User: The target is a thioredoxin domain-containing protein from Flavobacterium.

Target sequence: MKNLKLVVALFLVSFGAFAQTESKVYAVVTKADWCPTCKEHGTRVITEVLPLYKEPVVSILVYDVTDSETKKASSVALESLGIDKEITKRNVTGEIAFINAKTKKIISRISVAKSNEQIKKAFDQAIIKSKLN

Starting nanobody, numbered sequentially: QVQLQESGGGLVQPGGSLRLSCSASGSISSFDFVGWYRQALGKQRELVANITSRGSTNYIDSVKGRFTISRDNAKNMVYLQMNSLKPEDTAVYFCNAIRLGGRSNNAFGLYWGQGTQVTVSS

Predicted complex (target, then binder):
């Protein structure tokens, strides 16, 4: 019993440790106050989906493009992480972009108009894909 | 940095009531959403209820009519009155606060309490 638990613990710790230390995703939510998709779906995603994903595996960032001031302010974090150019190439409000924290490249994107289950699946798949690089 | 602490959990029979309290170390009026989540054993954490800075409330369908969220900004307290409790309400309940970024260069701010156990069992 103790030896079996030790073997299982070593296996789980090794797998978990590799996944946790090597896997990190930036989930960048592009929003604006004038965005119809954001108004219709944003609160649901913010309160029902985003809180399920947390450090150290997922860092959630908001890119607010409501006006030039919000865009500049919310760009500071993106710039410090080296992902600002990847995000600003595609300026689509109401979208979550998943970025590999190591490579700084887009993994995938999903609209907040999709269901909670589809968005959760997109998070989970982005986490899995981040481990392959 | 805001700290959240829950109280009021416990064991109650089906049909009973409990009132959860959440105290915050800072002003709750600065958050866009303050509310309660729950996590049953082996399940993913889920929203239960929240209240906005403007006072608008939202509830998941399974608790509508049974649970009431309220806040006291002067005391920095959030409450969840739970009536007509069912065994499926058994979970750890977490107080939560959400701050959206953008205007002041705040990142998405997500703050959790430690959780309080609610057990509904005969």
């Amino acid at each position: 019993m103790k030896n079996l638990k030790l073997v299982v613990a070593l296996f789980l710790v090794s797998f978990g440790a590799f996944a946790q230390t090597e896997s990190k995703v930036y989930a960048v939510v592009t929003k604006a106050d004038w965005c119809p998709t954001c108004k219709e779906h944003g609160t649901r995603v913010i309160t029902e989906v985003l809180p399920l994903y947390k450090e150290p595996v997922v860092s959630i960032l908001v890119y607010d493009v409501t006006d030039s001031e919000t865009k500049k302010a919310s760009s500071v974090a993106l710039e410090s992480l080296g992902i600002d150019k990847e995000i600003t190439k595609r300026n689509v409000t109401g979208e979550i972009a998943f970025i590999n924290a190591k490579t700084k490249k887009i993994i995938s994107r999903i609209s907040v108009a999709k269901s909670n289950e589809q968005i959760k699946k997109a998070f989970d798949q982005a986490i899995i894909k981040s481990k392959l690089n | 940095q805001v700290q959240l602490q829950e109280s009021g959990g416990g064991l109650v029979q089906p049909g009973g009531s409990l009132r959860l309290s959440c105290s915050a170390s800072g002003s709750i009026s600065s958050f866009d959403f303050v509310g309660w989540y729950r996590q049953a054993l082996g399940k993913q954490r889920e929203l239960v209820a929240n209240i906005t800075s403007r006072g608008s409330t939202n509830y998941i369908d399974s608790v509508k009519g049974r649970f009431t969220i309220s806040r006291d900004n002067a005391k920095n307290m959030v409450y969840l009155q739970m009536n007509s409790l069912k065994p499926e309400d058994t979970a750890v309940y977490f107080c939560n606060a959400i701050r959206l970024g953008g205007r002041s260069n705040n990142a998405f701010g997500l703050y959790w309490g430690q959780g309080t156990q609610v057990t509904v069992s005969s």

All structures and binding effects here are computed predictions, not laboratory measurements.

Does N50→R/G102→N/F108→L/L110→Y leave predicted binding unchanged?

Expert: No, it goes up, and this variant becomes the reference. In CDR2, R50 hydrogen-bonds to target T47, which N50 only grazed, and forms a salt bridge with target E48. In CDR3, Y110 keeps target P51 while adding L50 and a hydrogen bond to the I46 backbone. L108 trades target L50 and I60 for V62, and N102 makes no lasting contact. No substitution can be credited alone.

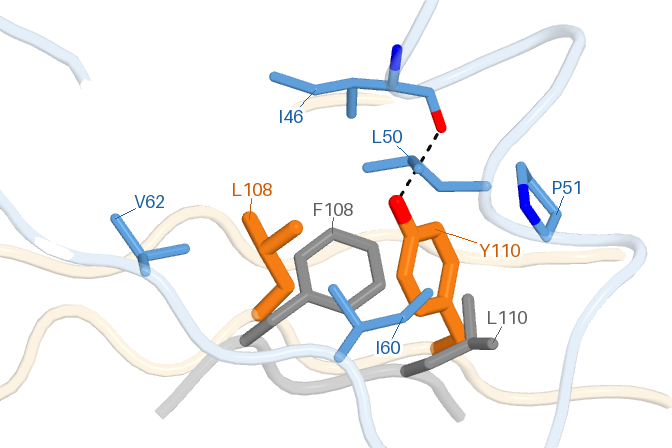
F108→L/L110→Y near target I46, L50, P51, I60 and V62, with old side chains gray, new ones orange and target residues blue. These views use one predicted model apiece and draw its polar contacts as dashes; the discussion ignores those that don't recur across predictions.

User: Where does the L100→S/L108→F variant land relative to the reference?

Expert: Far below it in the predictions. S100 gains a backbone hydrogen bond to target K31 but gives up leucine's hydrophobic contact with target I46. F108 adds target I60, while binder N106 loses target V62 and S74. The lost packing may outweigh the gains.

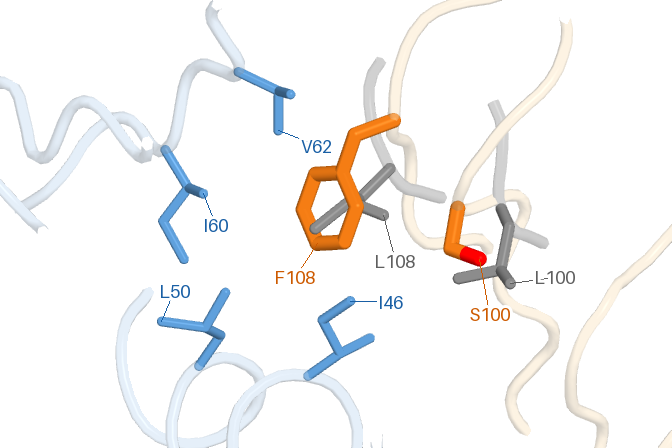
L108→F/L100→S near target I46, L50, I60 and V62.

User: Estimate whether F33→Q/R50→T/R103→S/Y110→V improves, impairs or maintains binding.

Expert: It likely impairs it severely, and no reliable binding arrangement is predicted. In the reference, F33 covers target T43 and T47, Y110 covers target L50 and P51, and R50 and R103 pair with target E48 and D67. Removing those rings and charges together plausibly leaves too little grip.

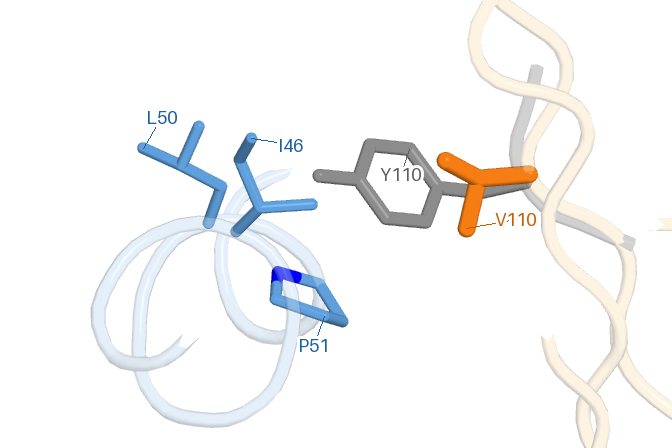
Y110→V, overlaid on the reference pose, near target I46, L50 and P51.

User: Does L100→I/R103→N/N106→F/L108→E leave predicted binding unchanged?

Expert: No, it drops sharply, and the nanobody repositions. F106 reaches target I46, L50, I60 and V62, but I100 only brushes target I46 and N103 loses the salt bridge to target D67. E108 lets go of target V62, perhaps because a carboxylate suits this hydrophobic surface poorly.

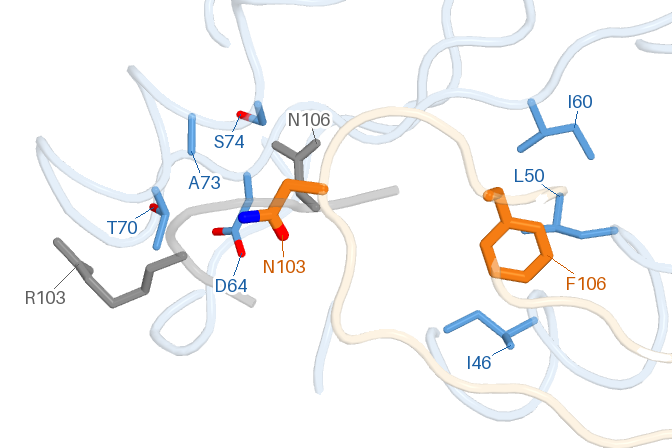
N106→F/R103→N near target I46, L50, I60 and T70, with the old binder overlaid on the new pose.

User: Where does L100→Y/N106→D/L108→I/Y110→F land?

Expert: Below the reference, as modelled. Y100 loses target I46, and D106 loses target S74 and scarcely reaches V62, which I108 still touches. F110 gives up tyrosine's hydrogen bond but adds target I60. The losses at binder positions 100 and 106 may be responsible.

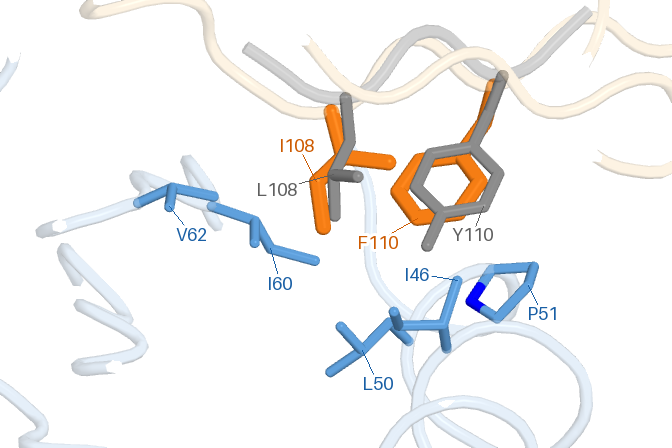
Y110→F/L108→I near target I46, L50, P51, I60 and V62.

User: Estimate the effect of R50→N/R103→I/N106→I/Y110→F.

Expert: It likely improves binding, giving a new reference. The salt bridges to target E48 and D67 go, but I103 rests against target E69, T70 and A73, and F110 covers target L50, P51 and I60. I106 fits between target strand residue L61 and helix residues S74, A77 and L78.

Binder I106 and L108 also form backbone hydrogen bonds with target V62 and I60, respectively, much like an added β-strand. Isoleucine favors extended backbones and buries well, which may support this pairing.

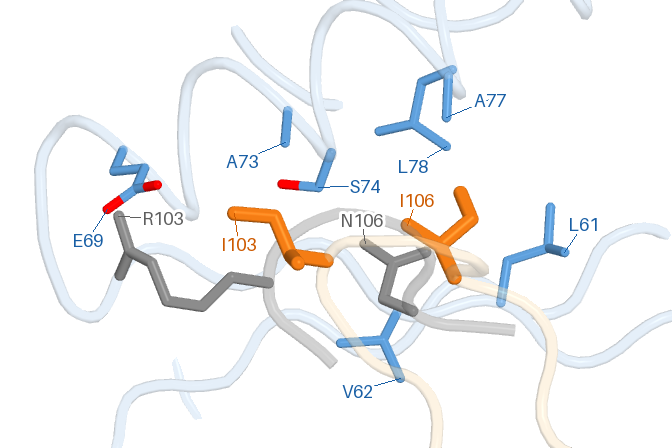
N106→I/R103→I near target L61, V62, A73, S74, A77 and L78, with the old binder overlaid on the new pose.

User: Does N50→D/I98→K/L108→G/F110→L leave predicted binding unchanged?

Expert: No, it falls steeply, with no trustworthy complex to inspect. K98 brings charge where isoleucine met target I46 and T47, and D50 could repel target E48. G108 and L110 remove bulk that covered target L50, P51, I60 and V62. Any of these could contribute.

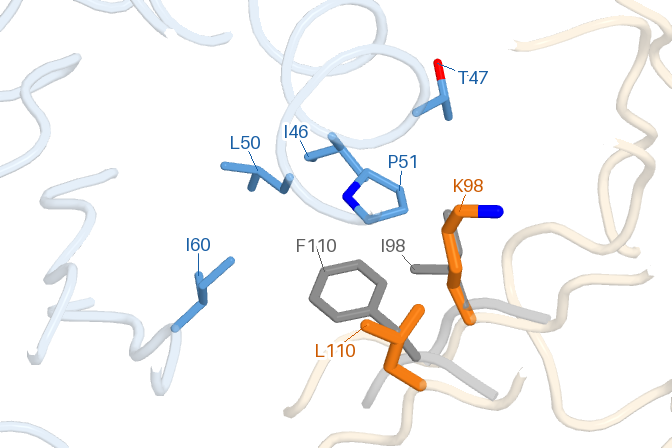
F110→L/I98→K, overlaid on the reference pose, near target I46, T47, L50, P51 and I60.

User: Where does L100→F/I106→P/L108→F/F110→R land?

Expert: Far below the reference in predicted binding. F100 and F108 broaden their contacts, but P106 loses target L61 and L78, though a backbone bond to V62 survives. R110 hydrogen-bonds to the backbone of target Y53 and V58 while abandoning L50 and I60. These new polar bonds may be poor compensation for lost hydrophobic burial.

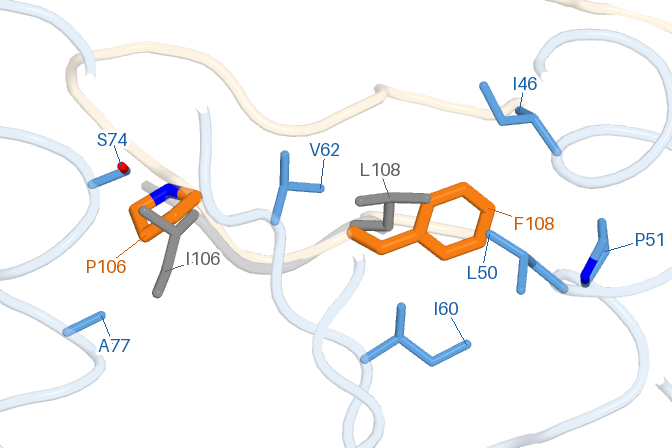
I106→P/L108→F near target I46, L50, P51, I60, V62, S74 and A77.

User: Estimate the effect of R54→G/L108→F.

Expert: It likely improves binding, and this variant becomes the reference. F108 keeps leucine's contacts and backbone bond to target I60 while extending to target L50 and L61. Binder I106 also gains side-chain contact with target V62. Position 54 in CDR2 has no stable contact before or after, so the ring is the more plausible cause, though it is not tested alone.

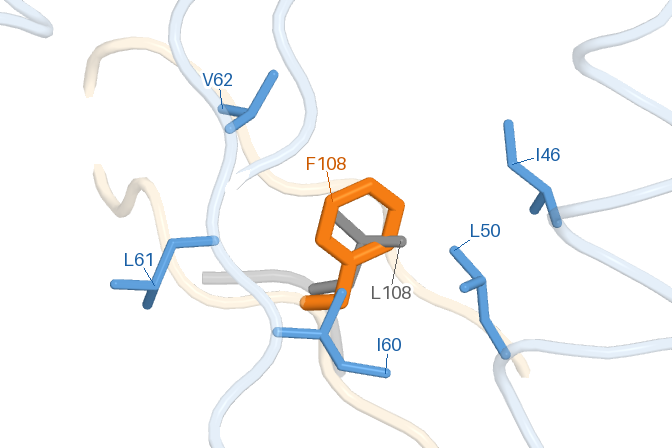
L108→F near target I46, L50, I60, L61 and V62.

User: Does I106→L/F108→R leave predicted binding unchanged?

Expert: No, it goes down, and the nanobody sits differently. R108 disengages, while L106 leaves target S74, A77 and L78 and takes over the backbone bond to target I60. The loop seems to slip along the strand, perhaps because arginine cannot replace the ring's hydrophobic contact.

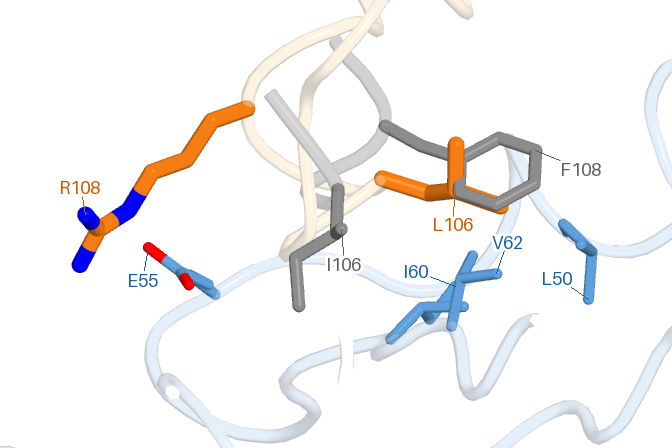
I106→L/F108→R near target L50, E55, I60 and V62, with the old binder overlaid on the new pose.

User: Where does L100→M/I103→F/I106→T/A107→G land?

Expert: It is predicted far below the reference. M100 keeps target I46 and F103 keeps target T70, but T106 and G107 make no lasting contact, and binder F108 loses its backbone bond to target I60. A more polar residue beside a flexible glycine may undo the strand pairing.

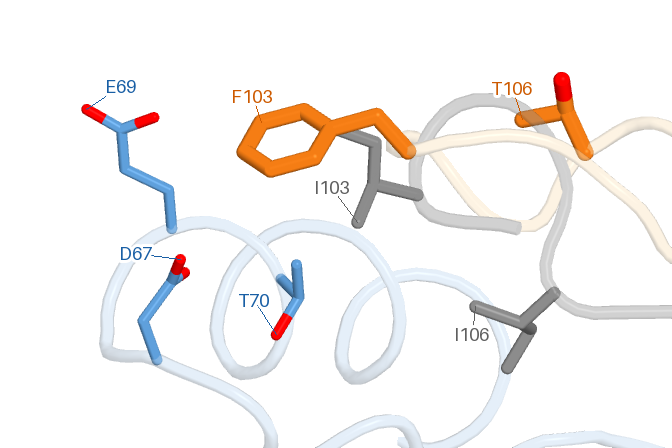
I106→T/I103→F near target D67, E69 and T70, with the old binder overlaid on the new pose.

User: Estimate the effect of L100→V/G101→K.

Expert: It likely impairs binding. V100 still meets target I46, while K101 loses glycine's faint touch on target V62. Binder F33 loses target I46, and binder I103 leaves target T70 and A73, suggesting an indirect effect on loop shape.

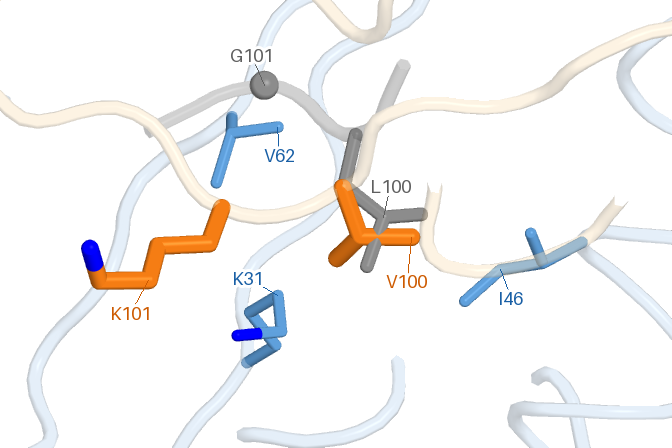
L100→V/G101→K near target K31, I46 and V62.

User: Does N50→P/L100→I/I106→F/F110→W leave predicted binding unchanged?

Expert: No, it drops a long way. I100 and W110 preserve their predecessors' contacts, but F106 reaches only target A73 and S74, losing L61, A77, L78 and the backbone bond to V62. The ring may fit poorly between strand and helix, and P50, which makes no stable contact, could distort the nanobody.

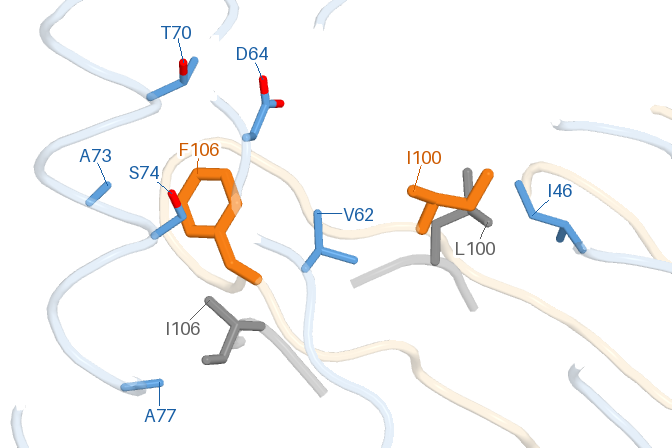
I106→F/L100→I near target I46, V62, T70, A73, S74 and A77.

User: Where does F33→L/I98→T/I103→T/I106→V land?

Expert: Far below the reference, with no dependable arrangement predicted. Every side chain shrinks: positions 33 and 98 face the target helix around T47, and 103 and 106 face the one around A73 and S74. Thinning both patches probably costs too much packing.

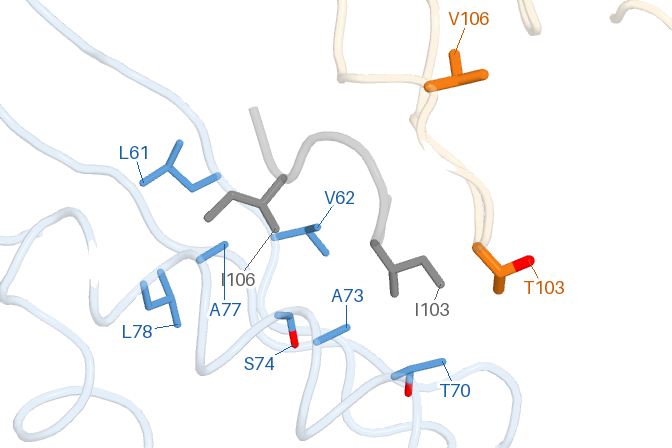
I106→V/I103→T, overlaid on the reference pose, near target L61, V62, T70, A73, S74, A77 and L78.

User: Estimate the effect of I98→Y/L100→Y/G101→F/F108→G.

Expert: It likely impairs binding heavily, and the nanobody moves. G108 loses all of phenylalanine's contacts, including the backbone bond to target I60. Y98 trades target T47 for I46, Y100 trades target I46 for a hydrogen bond to K31, and F101 finds no steady partner. The added rings apparently cannot replace the one removed.

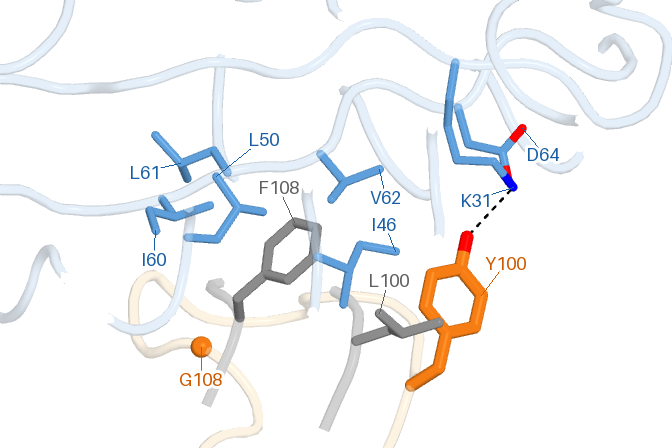
F108→G/L100→Y near target K31, I46, L50, I60, L61 and V62.

User: Does F33→H/L100→I/N102→S/I106→F leave predicted binding unchanged?

Expert: No, it goes down. H33 keeps target T47 but loses T43 and I46, I100 adds target K31, and S102 stays clear of the target. F106 retains the backbone bond to target V62 yet misses L61 and L78, again suggesting a poorer fit than isoleucine.

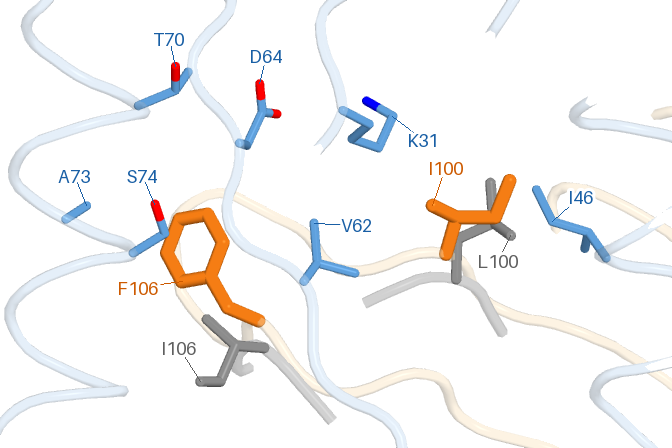
I106→F/L100→I near target K31, I46, V62, T70, A73 and S74.

User: Which design is best overall, and what does this target want?

Expert: The best is the R54→G/L108→F variant, with a confidently modelled interface and predicted binding far above the start. Its net changes are R54→G/G102→N/R103→I/N106→I/L110→F.

Final sequence: QVQLQESGGGLVQPGGSLRLSCSASGSISSFDFVGWYRQALGKQRELVANITSGGSTNYIDSVKGRFTISRDNAKNMVYLQMNSLKPEDTAVYFCNAIRLGNISNIAFGFYWGQGTQVTVSS

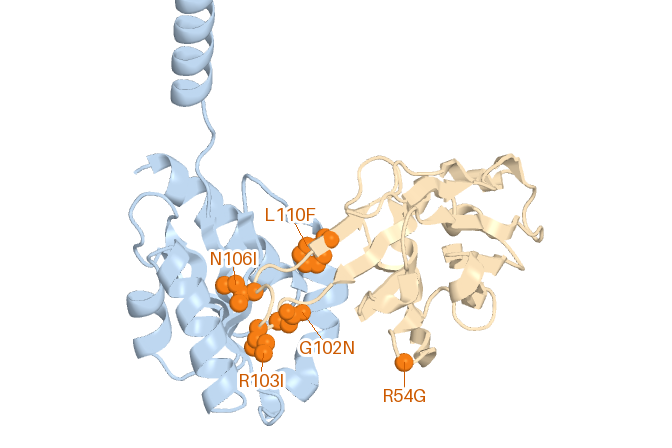
The final complex, with the target pale blue, the binder pale orange and side chains differing from the start as orange spheres.

The predictions favor a hydrophobic CDR3 whose backbone pairs with target I60 and V62. They favor isoleucine at binder position 106, reaching target L61, A77 and L78, phenylalanine at 108 and 110 over target L50, P51 and I60, and I103 against target T70 and A73. Binder F33, I98 and L100 cover the target helix at T43, I46 and T47, supported by framework Y37, while framework W112 meets target P51. The salt bridges to target E48 and D67 appear dispensable.

The predictions argue against charge or glycine at binder position 108, replacing I106 or L100, and shrinking several hydrophobic contacts together. Since substitutions always come in groups, these preferences remain inferences.